Q: The target is a bacterial HypC/HybG/HupF family hydrogenase formation chaperone: MCLAVPMRLIKFEGVNGIAEIDGVKRNVNLSFIENPEIGDYLIIHAGFAIQKLDEKEAMENIRLIKEMWEMQ

The starting antibody Fv, numbered sequentially along each chain, is: VH: EVQLVQSGAEVKKPGASVKVSCKASGYTFTDYAYHWVRQAPGQGLEWIGYIDLELGKITYRRKFQGRVTMTADTSTSTVYMELSSLRSEDTAVYYCARSDYYSGENNLIAYWGQGTLVTVSS VL: DVQVTQSPSSLSASVGDRVTITCRSSQSLELFSFLVGLSWYLHKPGKAPQLLIYEVSNRASGVPDRFSGSGSGTDFTLTISSLQPEDFATYYCQQMSPGSTTFGQGTKVEIK

Predicted starting complex, target first:
Amino acid sequence: MCLAVPMRLIKFEGVNGIAEIDGVKRNVNLSFIENPEIGDYLIIHAGFAIQKLDEKEAMENIRLIKEMWEMQ
Amino acid sequence: EVQLVQSGAEVKKPGASVKVSCKASGYTFTDYAYHWVRQAPGQGLEWIGYIDLELGKITYRRKFQGRVTMTADTSTSTVYMELSSLRSEDTAVYYCARSDYYSGENNLIAYWGQGTLVTVSS
Amino acid sequence: DVQVTQSPSSLSASVGDRVTITCRSSQSLELFSFLVGLSWYLHKPGKAPQLLIYEVSNRASGVPDRFSGSGSGTDFTLTISSLQPEDFATYYCQQMSPGSTTFGQGTKVEIK
Repeated sequence: MCLAVPMRLIKFEGVNGIAEIDGVKRNVNLSFIENPEIGDYLIIHAGFAIQKLDEKEAMENIRLIKEMWEMQ
Repeated sequence: EVQLVQSGAEVKKPGASVKVSCKASGYTFTDYAYHWVRQAPGQGLEWIGYIDLELGKITYRRKFQGRVTMTADTSTSTVYMELSSLRSEDTAVYYCARSDYYSGENNLIAYWGQGTLVTVSS
Repeated sequence: DVQVTQSPSSLSASVGDRVTITCRSSQSLELFSFLVGLSWYLHKPGKAPQLLIYEVSNRASGVPDRFSGSGSGTDFTLTISSLQPEDFATYYCQQMSPGSTTFGQGTKVEIK
């Protein structure tokens, strides 16, 4: 099962950013994101941020993902 | 150059505590996470936990929850791991290690200290 | 916790042999649309561990081309294409996932 994981942007320079979820950090390319800001929740596919999520939706997705991971 | 220099070997009795230090140099101390990993004689590597100074987050492996405390002193660029209620099976070489921010990999453990032998004997 | 189990526990090989070590995780490392991290380390007595491979297949800086990593899901391999005398060591796989990092039990590679 493949579930899109929202990650929080913690820093960036130009189009090169770092995003995290629950301590796991990852490089992301921000070329498709208009006006990225620290704290944005991003959907990441193939190393690219493709969409912002609002905070409420992101937090619910994160909760579900953590529950699914822990149930395995 | 990136360096992690650990405190010297310790000998402890069961029930005591040990606090191992790890002094960082050659880079911005607070931009990274620091892992603690141990190896008991004849055994493999065992992850204890990490302190992520960038996120302000500390995570301990469940096995060590309640016995381990990780702290940092930014004025001396030093991270610490304290393990309490020591038992003979805690005898091991304890390593501190820094995560790396390399393009495409942000959660790897790339730079290791020299190790600190902690011996617990009655 | 996600557990990782290596196979074999030890092996003996000659210089020039192709060596393959496997690592199996207790759950898929691809569940979240990304690999969270599967790394390989070399460890020699009296020295700190050395990172060889990160994110399944990427060689760390300075690591010779004879080391390669592959795999997906729950099954991962480290391959040494032509074993050299300096490759005598214990090798560990390591997974890093949200809230958890674990090492395999190690594979000792002895040179005949």

A: Every structure and binding outcome here is computed rather than measured.

Q: In which direction does VH Y50W/VL L31F push binding?

A: Nowhere, by prediction, so the parent sequence stays. Both original residues only graze the target. VH W50 rests against target G23 and VL F31 against target L3 and M68, without evident benefit from the larger rings.

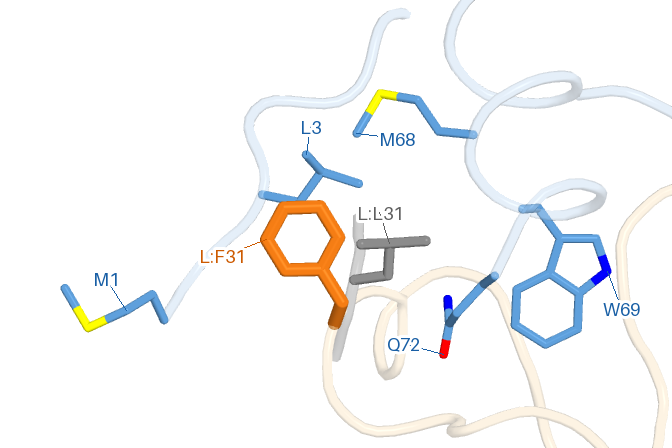
VL L31F near target L3 and M68, with the old side chain gray, the new one orange and target residues blue. The close-ups each come from a single predicted structure, whose polar contacts are dashed; the description keeps to bonds found in a majority of the models.

Q: Would VH N107Y/L108V bind better or worse than the parent sequence?

A: Neither; it is predicted to bind about the same and is set aside. VH Y107 loses asparagine's hydrogen bond to the target K25 backbone and only skims G23 and V24. VH 108 makes no lasting contact either way.

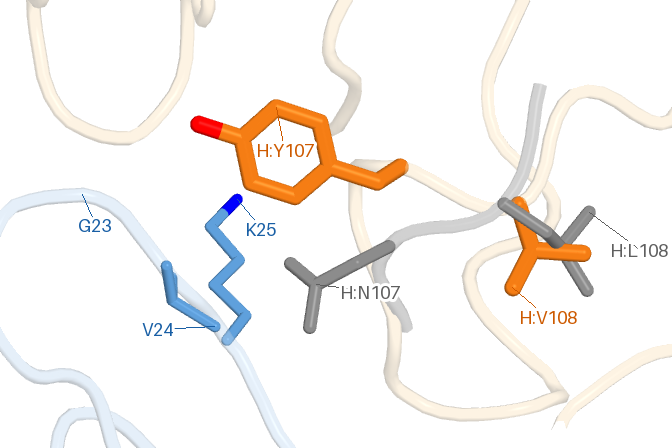
VH N107Y/L108V with target G23, V24 and K25.

Q: True or false: VH L55V/N107D/VL S97V would outperform the parent sequence.

A: False, they are predicted to tie, and the parent stays. The shorter VH V55 keeps target I10 and E20 but loses K25. VH D107 lies against target K25 without the former hydrogen bond, and VL 97 still meets target W69.

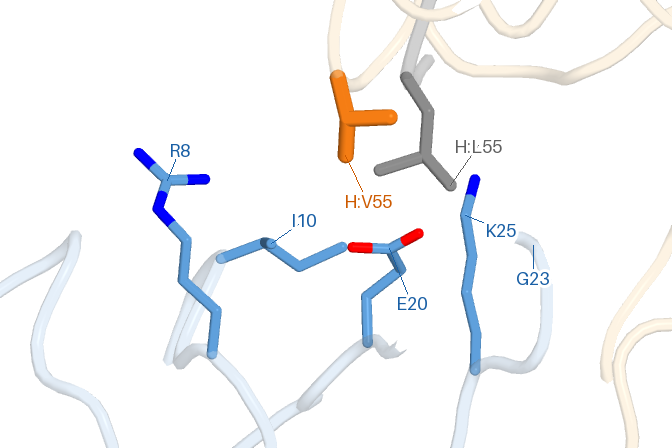
VH L55V with target I10, E20 and K25.

Q: Is VH L55D/VL F32S bad news for binding?

A: Yes, predicted binding weakens. In the parent, VH L55 contacts target I10, E20 and K25, and VL F32 covers target I65 and W69. The mutant cannot be placed reliably, but lost hydrophobic surface or a negative charge beside target E20 could be responsible.

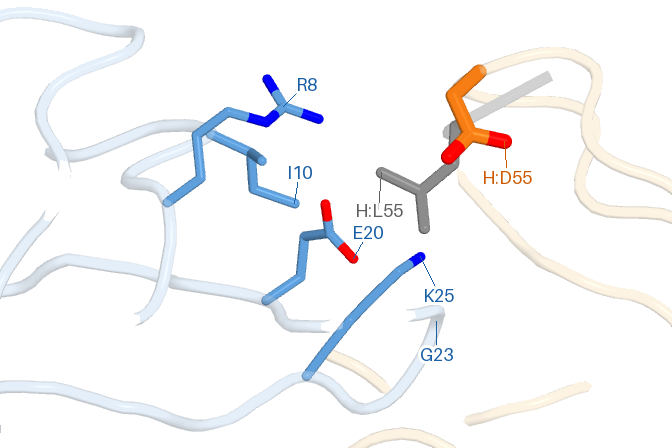
VH L55D overlaid on the parent's pose, near target I10, E20 and K25.

Q: Predict the consequence of VL F34L/S97D/G99M for target engagement.

A: Probably no change, so the parent stays. VL L34 retains phenylalanine's contacts with target V5 and R26, adding a backbone hydrogen bond to R26, so an aliphatic group seems adequate here. VL D97 still meets target W69, which VL M99 only brushes.

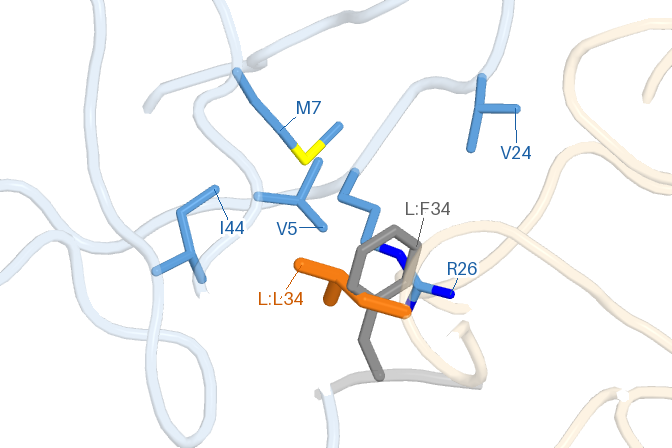
VL F34L with target V5 and R26.

Q: Which way does VH E105I/VL E30D/F34R push binding?

A: Predicted binding stays put, as does the parent sequence. VL R34 gives up packing against target V5 and R26, while the other mutated residues make no stable contact. New interactions, including a salt bridge from VH D31 to target K11, may compensate.

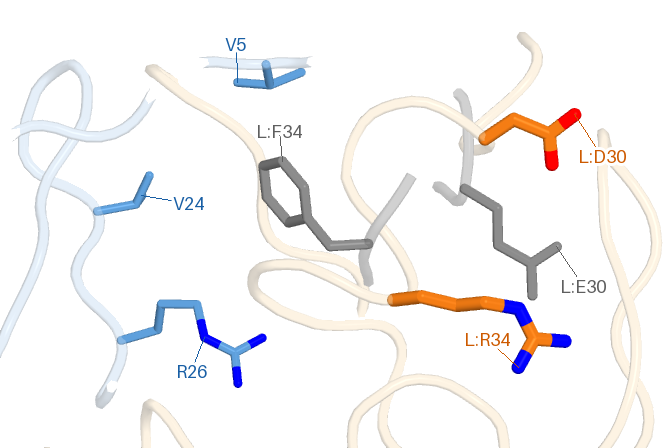
VL E30D/F34R with target V5, V24 and R26.

Q: Would VH Y101F/N106V bind better or worse than the parent sequence?

A: Better, by prediction, and it becomes the parent sequence. VH F101, lacking the hydroxyl, keeps target I18 but leaves K25. VH V106 settles against that lysine, which asparagine only grazed. Valine may suit the lysine's hydrocarbon stem, though neither mutation is tested alone.

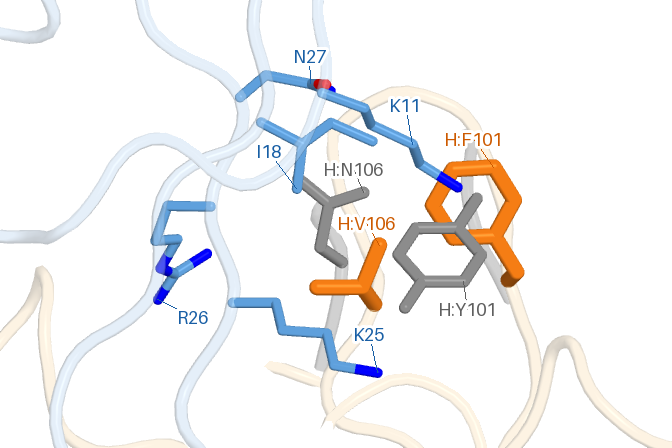
VH Y101F/N106V with target I18, K25, R26 and N27.

Q: True or false: VL F34E/S97L would outperform this new parent.

A: False, it is predicted to underperform. In this parent, VL F34 sits against target M7, R26 and I44. Glutamate keeps the backbone hydrogen bond to target R26 but shifts to H45 and A46, while VL L97 largely loses target W69. Either loss of packing could matter.

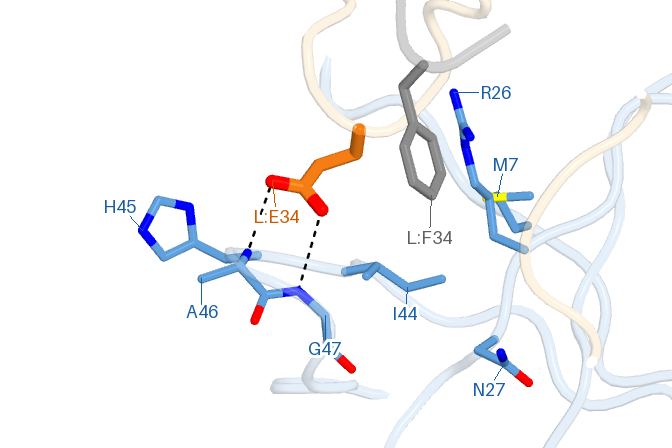
VL F34E with target M7, R26, I44, H45 and A46.

Q: Is VH E54W/VL F32V/F34D bad news for binding?

A: Yes, predicted binding is far worse, with no reliable placement. The mutations remove the VH carboxylate that pairs with target K11 and K25, plus two VL rings, one against target L3, M68, W69 and Q72, the other against M7, R26 and I44. Their costs cannot be separated.

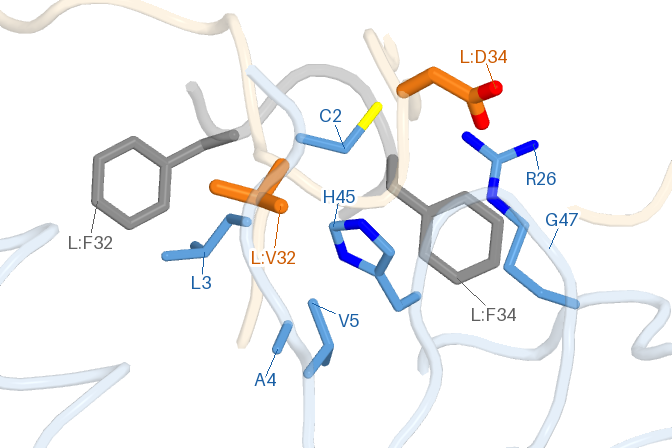
VL F32V/F34D overlaid on the parent's pose, near target L3, V5 and R26.

Q: Predict what VH A33V/G104N does to engagement.

A: Probably weaker engagement, according to the model. VH V33 just reaches target K25, and VH 104 stays at the fringe of target R26 and N27. Elsewhere, VH K57 loses target D22 and VL F32 loses target Q72, but the mutated residues' own contacts explain little.

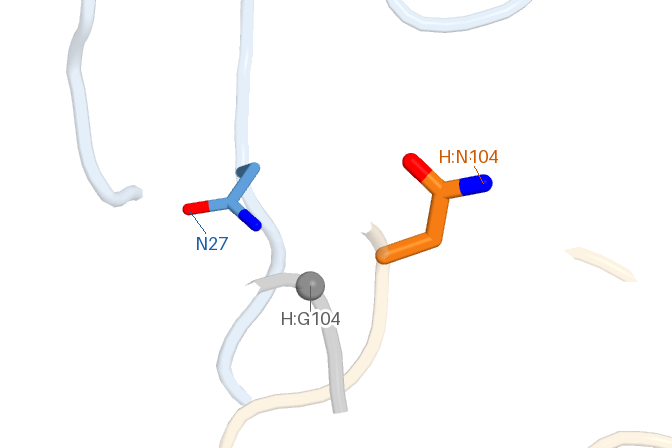
VH G104N beside target N27.

Q: In which direction does VH D52Q/VL P98Y push binding?

A: Sharply downward in the prediction, leaving the pose uncertain. Neutral glutamine cannot reproduce the salt bridge from VH D52 to target K25, and tyrosine may be too bulky where VL P98 meets target D22 and V24.

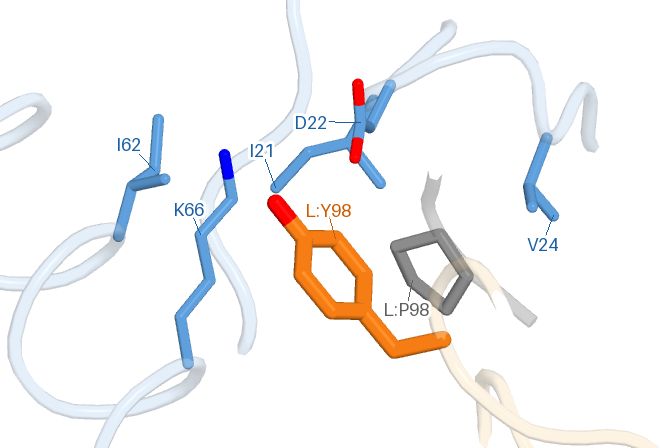
VL P98Y with target I21, D22, V24 and K66.

Q: Would VH N107D/VL G37I/M96L bind better or worse than the parent sequence?

A: Far better, by prediction, and all three mutations join the parent sequence. VH D107 pairs backbone to backbone with target K25 and packs against it. VL 37 and 96, previously out of contact, now brush target V24, and VH F101 gains target K25, R26 and N27. The loops may be seated better together. VH N107D also appeared in an earlier tie, so it cannot take sole credit.

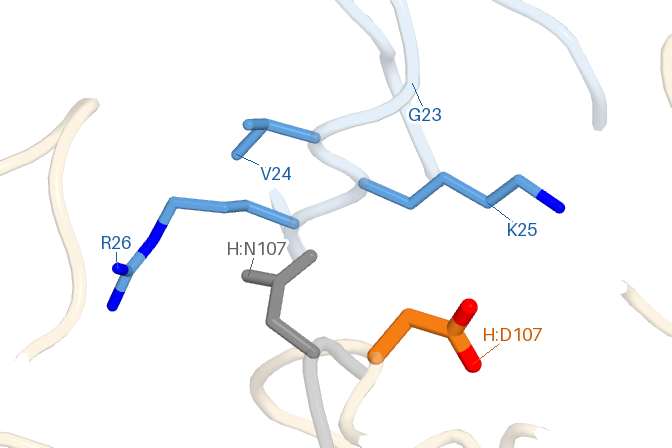
VH N107D with target V24, K25 and R26.

Q: True or false: VH Y50L/E54Y would outperform this parent.

A: False, it is predicted to fall far short. VH Y54 trades salt bridges with target K11 and K25 for packing against I10 and K11 and a hydrogen bond to the I10 backbone. VH 50 loses its slight contact. The lysines probably prefer an acidic partner, although a new bridge from VH D107 to target K25 brings no rescue.

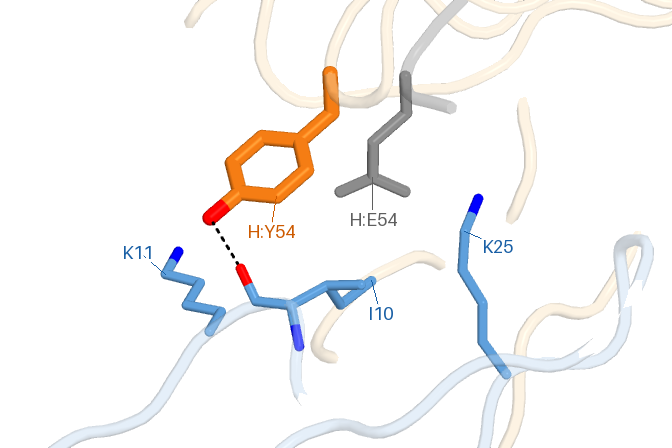
VH E54Y with target I10, K11 and K25.

Q: Is VL L31S/G99A bad news for binding?

A: Neither good nor bad in the model, so the parent stays. VL S31 keeps the main-chain hydrogen bond with target L3, and VL A99 keeps the one with target D22. Such bonds need no particular side chain, which may explain the tolerance.

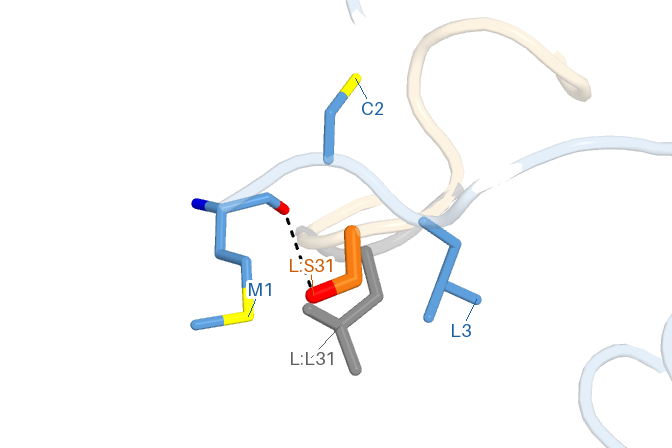
VL L31S with target M1, C2 and L3.

Q: Predict the consequence of VH E105M/VL L29M/P98L for engagement.

A: Weaker engagement is expected. VH 105 loses its backbone pairing with target N27, and VL 29 leaves target W69. VL L98 exchanges target K66 for I21 and W69. VH F101 and D107 also lose contacts, suggesting a looser hold along target K25 to N27.

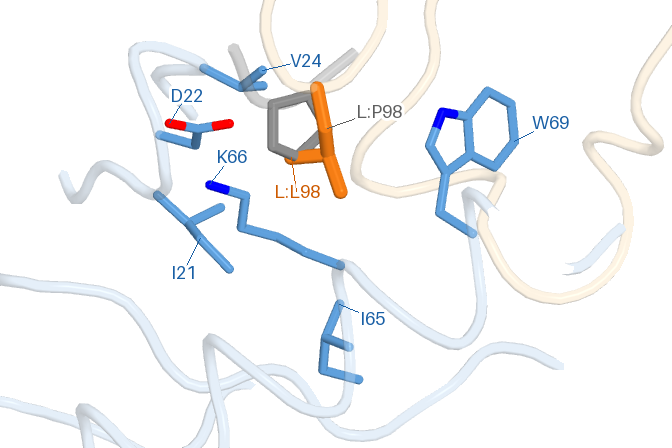
VL P98L with target I21, V24, K66 and W69.

Q: Which way does VL L35Y/P98L push binding?

A: Downward, by prediction. VL Y35 keeps target V5 and adds hydrogen bonds to the backbone of L3, V5 and I44, but VL 98 leaves target V24 and K66. Both mutants carrying VL P98L fare worse, hinting that proline's rigidity helps.

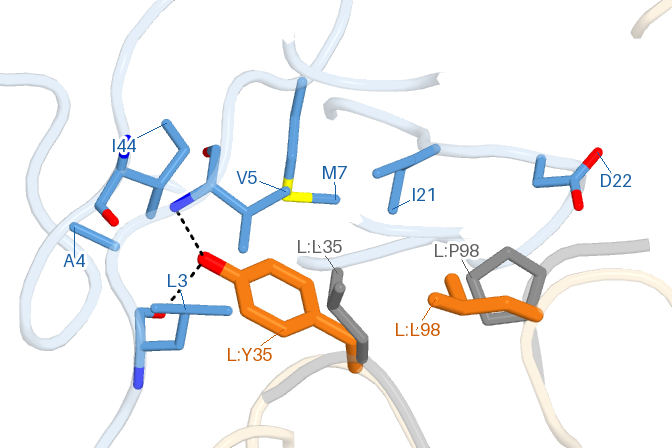
VL L35Y/P98L with target L3, V5, I21 and I44.

Q: Would VL Q27N/L31V/F32H bind better or worse than the parent sequence?

A: Far worse, the model predicts. The shorter VL N27 loses the hydrogen bond to target E70, VL V31 loses backbone pairing with target L3, and the more polar VL H32 loses target M68 and Q72. Together, these probably loosen the loop's grip on both ends of the target chain.

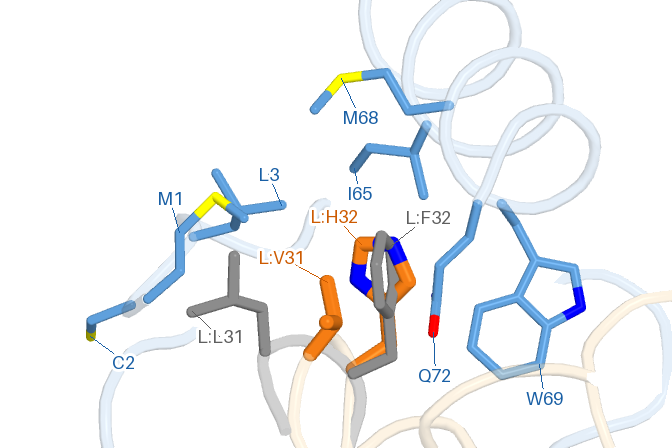
VL L31V/F32H with target M1, L3, M68, W69 and Q72.

Q: True or false: VL L29V/F32Y/G99L would outperform the parent sequence.

A: False, it is expected to underperform. VL V29 no longer reaches target W69. VL Y32 swaps target M68 and Q72 for I65 and a hydrogen bond to the W69 backbone. VL L99 gains target W69 and E70 but loses backbone pairing with D22. The new contacts apparently do not repay the losses.

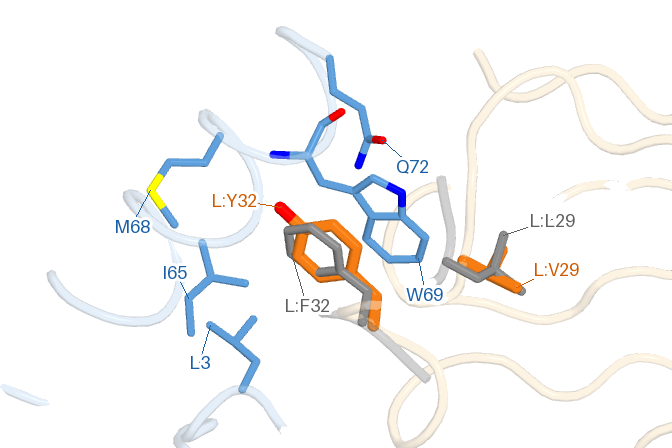
VL L29V/F32Y with target I65, M68, W69 and Q72.

Q: Which design comes out best overall?

A: The one carrying VH Y101F/N106V/N107D/VL G37I/M96L. It is predicted to bind far better than the start, with moderate confidence in its interface: VH: EVQLVQSGAEVKKPGASVKVSCKASGYTFTDYAYHWVRQAPGQGLEWIGYIDLELGKITYRRKFQGRVTMTADTSTSTVYMELSSLRSEDTAVYYCARSDFYSGEVDLIAYWGQGTLVTVSS VL: DVQVTQSPSSLSASVGDRVTITCRSSQSLELFSFLVILSWYLHKPGKAPQLLIYEVSNRASGVPDRFSGSGSGTDFTLTISSLQPEDFATYYCQQLSPGSTTFGQGTKVEIK

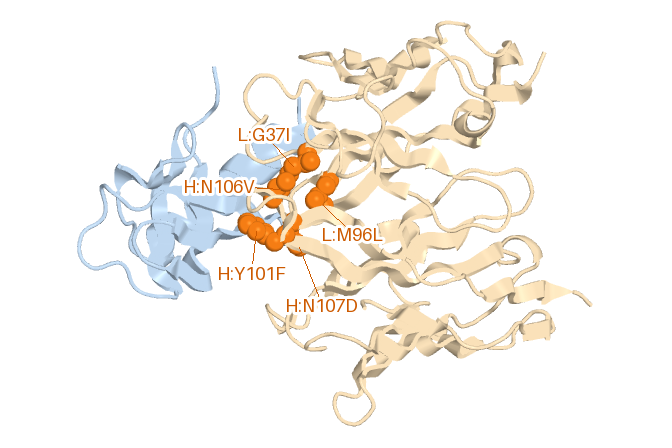
The final complex, with the target pale blue, the binder pale orange and side chains that differ from the start as orange spheres.

Q: What does this target want from a binder?

A: The predictions favor acidic residues at VH 52 and 54, both facing target K25 and the latter also K11, with a hydrophobic VH 55 beside target I10. Along the target strand from K25 to N27, they favor nonpolar packing by VH F101 and V106 and backbone pairing by VH E105 and D107, with VL I37 and L96 nearby.

On VL, they favor phenylalanine at 32 against target L3, M68 and W69, with VL Q27 and L29 also meeting that tryptophan. VL 34 suits a hydrophobic group against target M7, R26 and I44, although arginine is tolerated in the starting design, and VL 98 suits proline against target V24.

They disfavor removing the VH 52 and 54 charges, placing acids at VH 55 or VL 34, and replacing VL L29, F32 or P98, even when new contacts appear. Because every mutant combines mutations, these preferences for single positions remain inferences.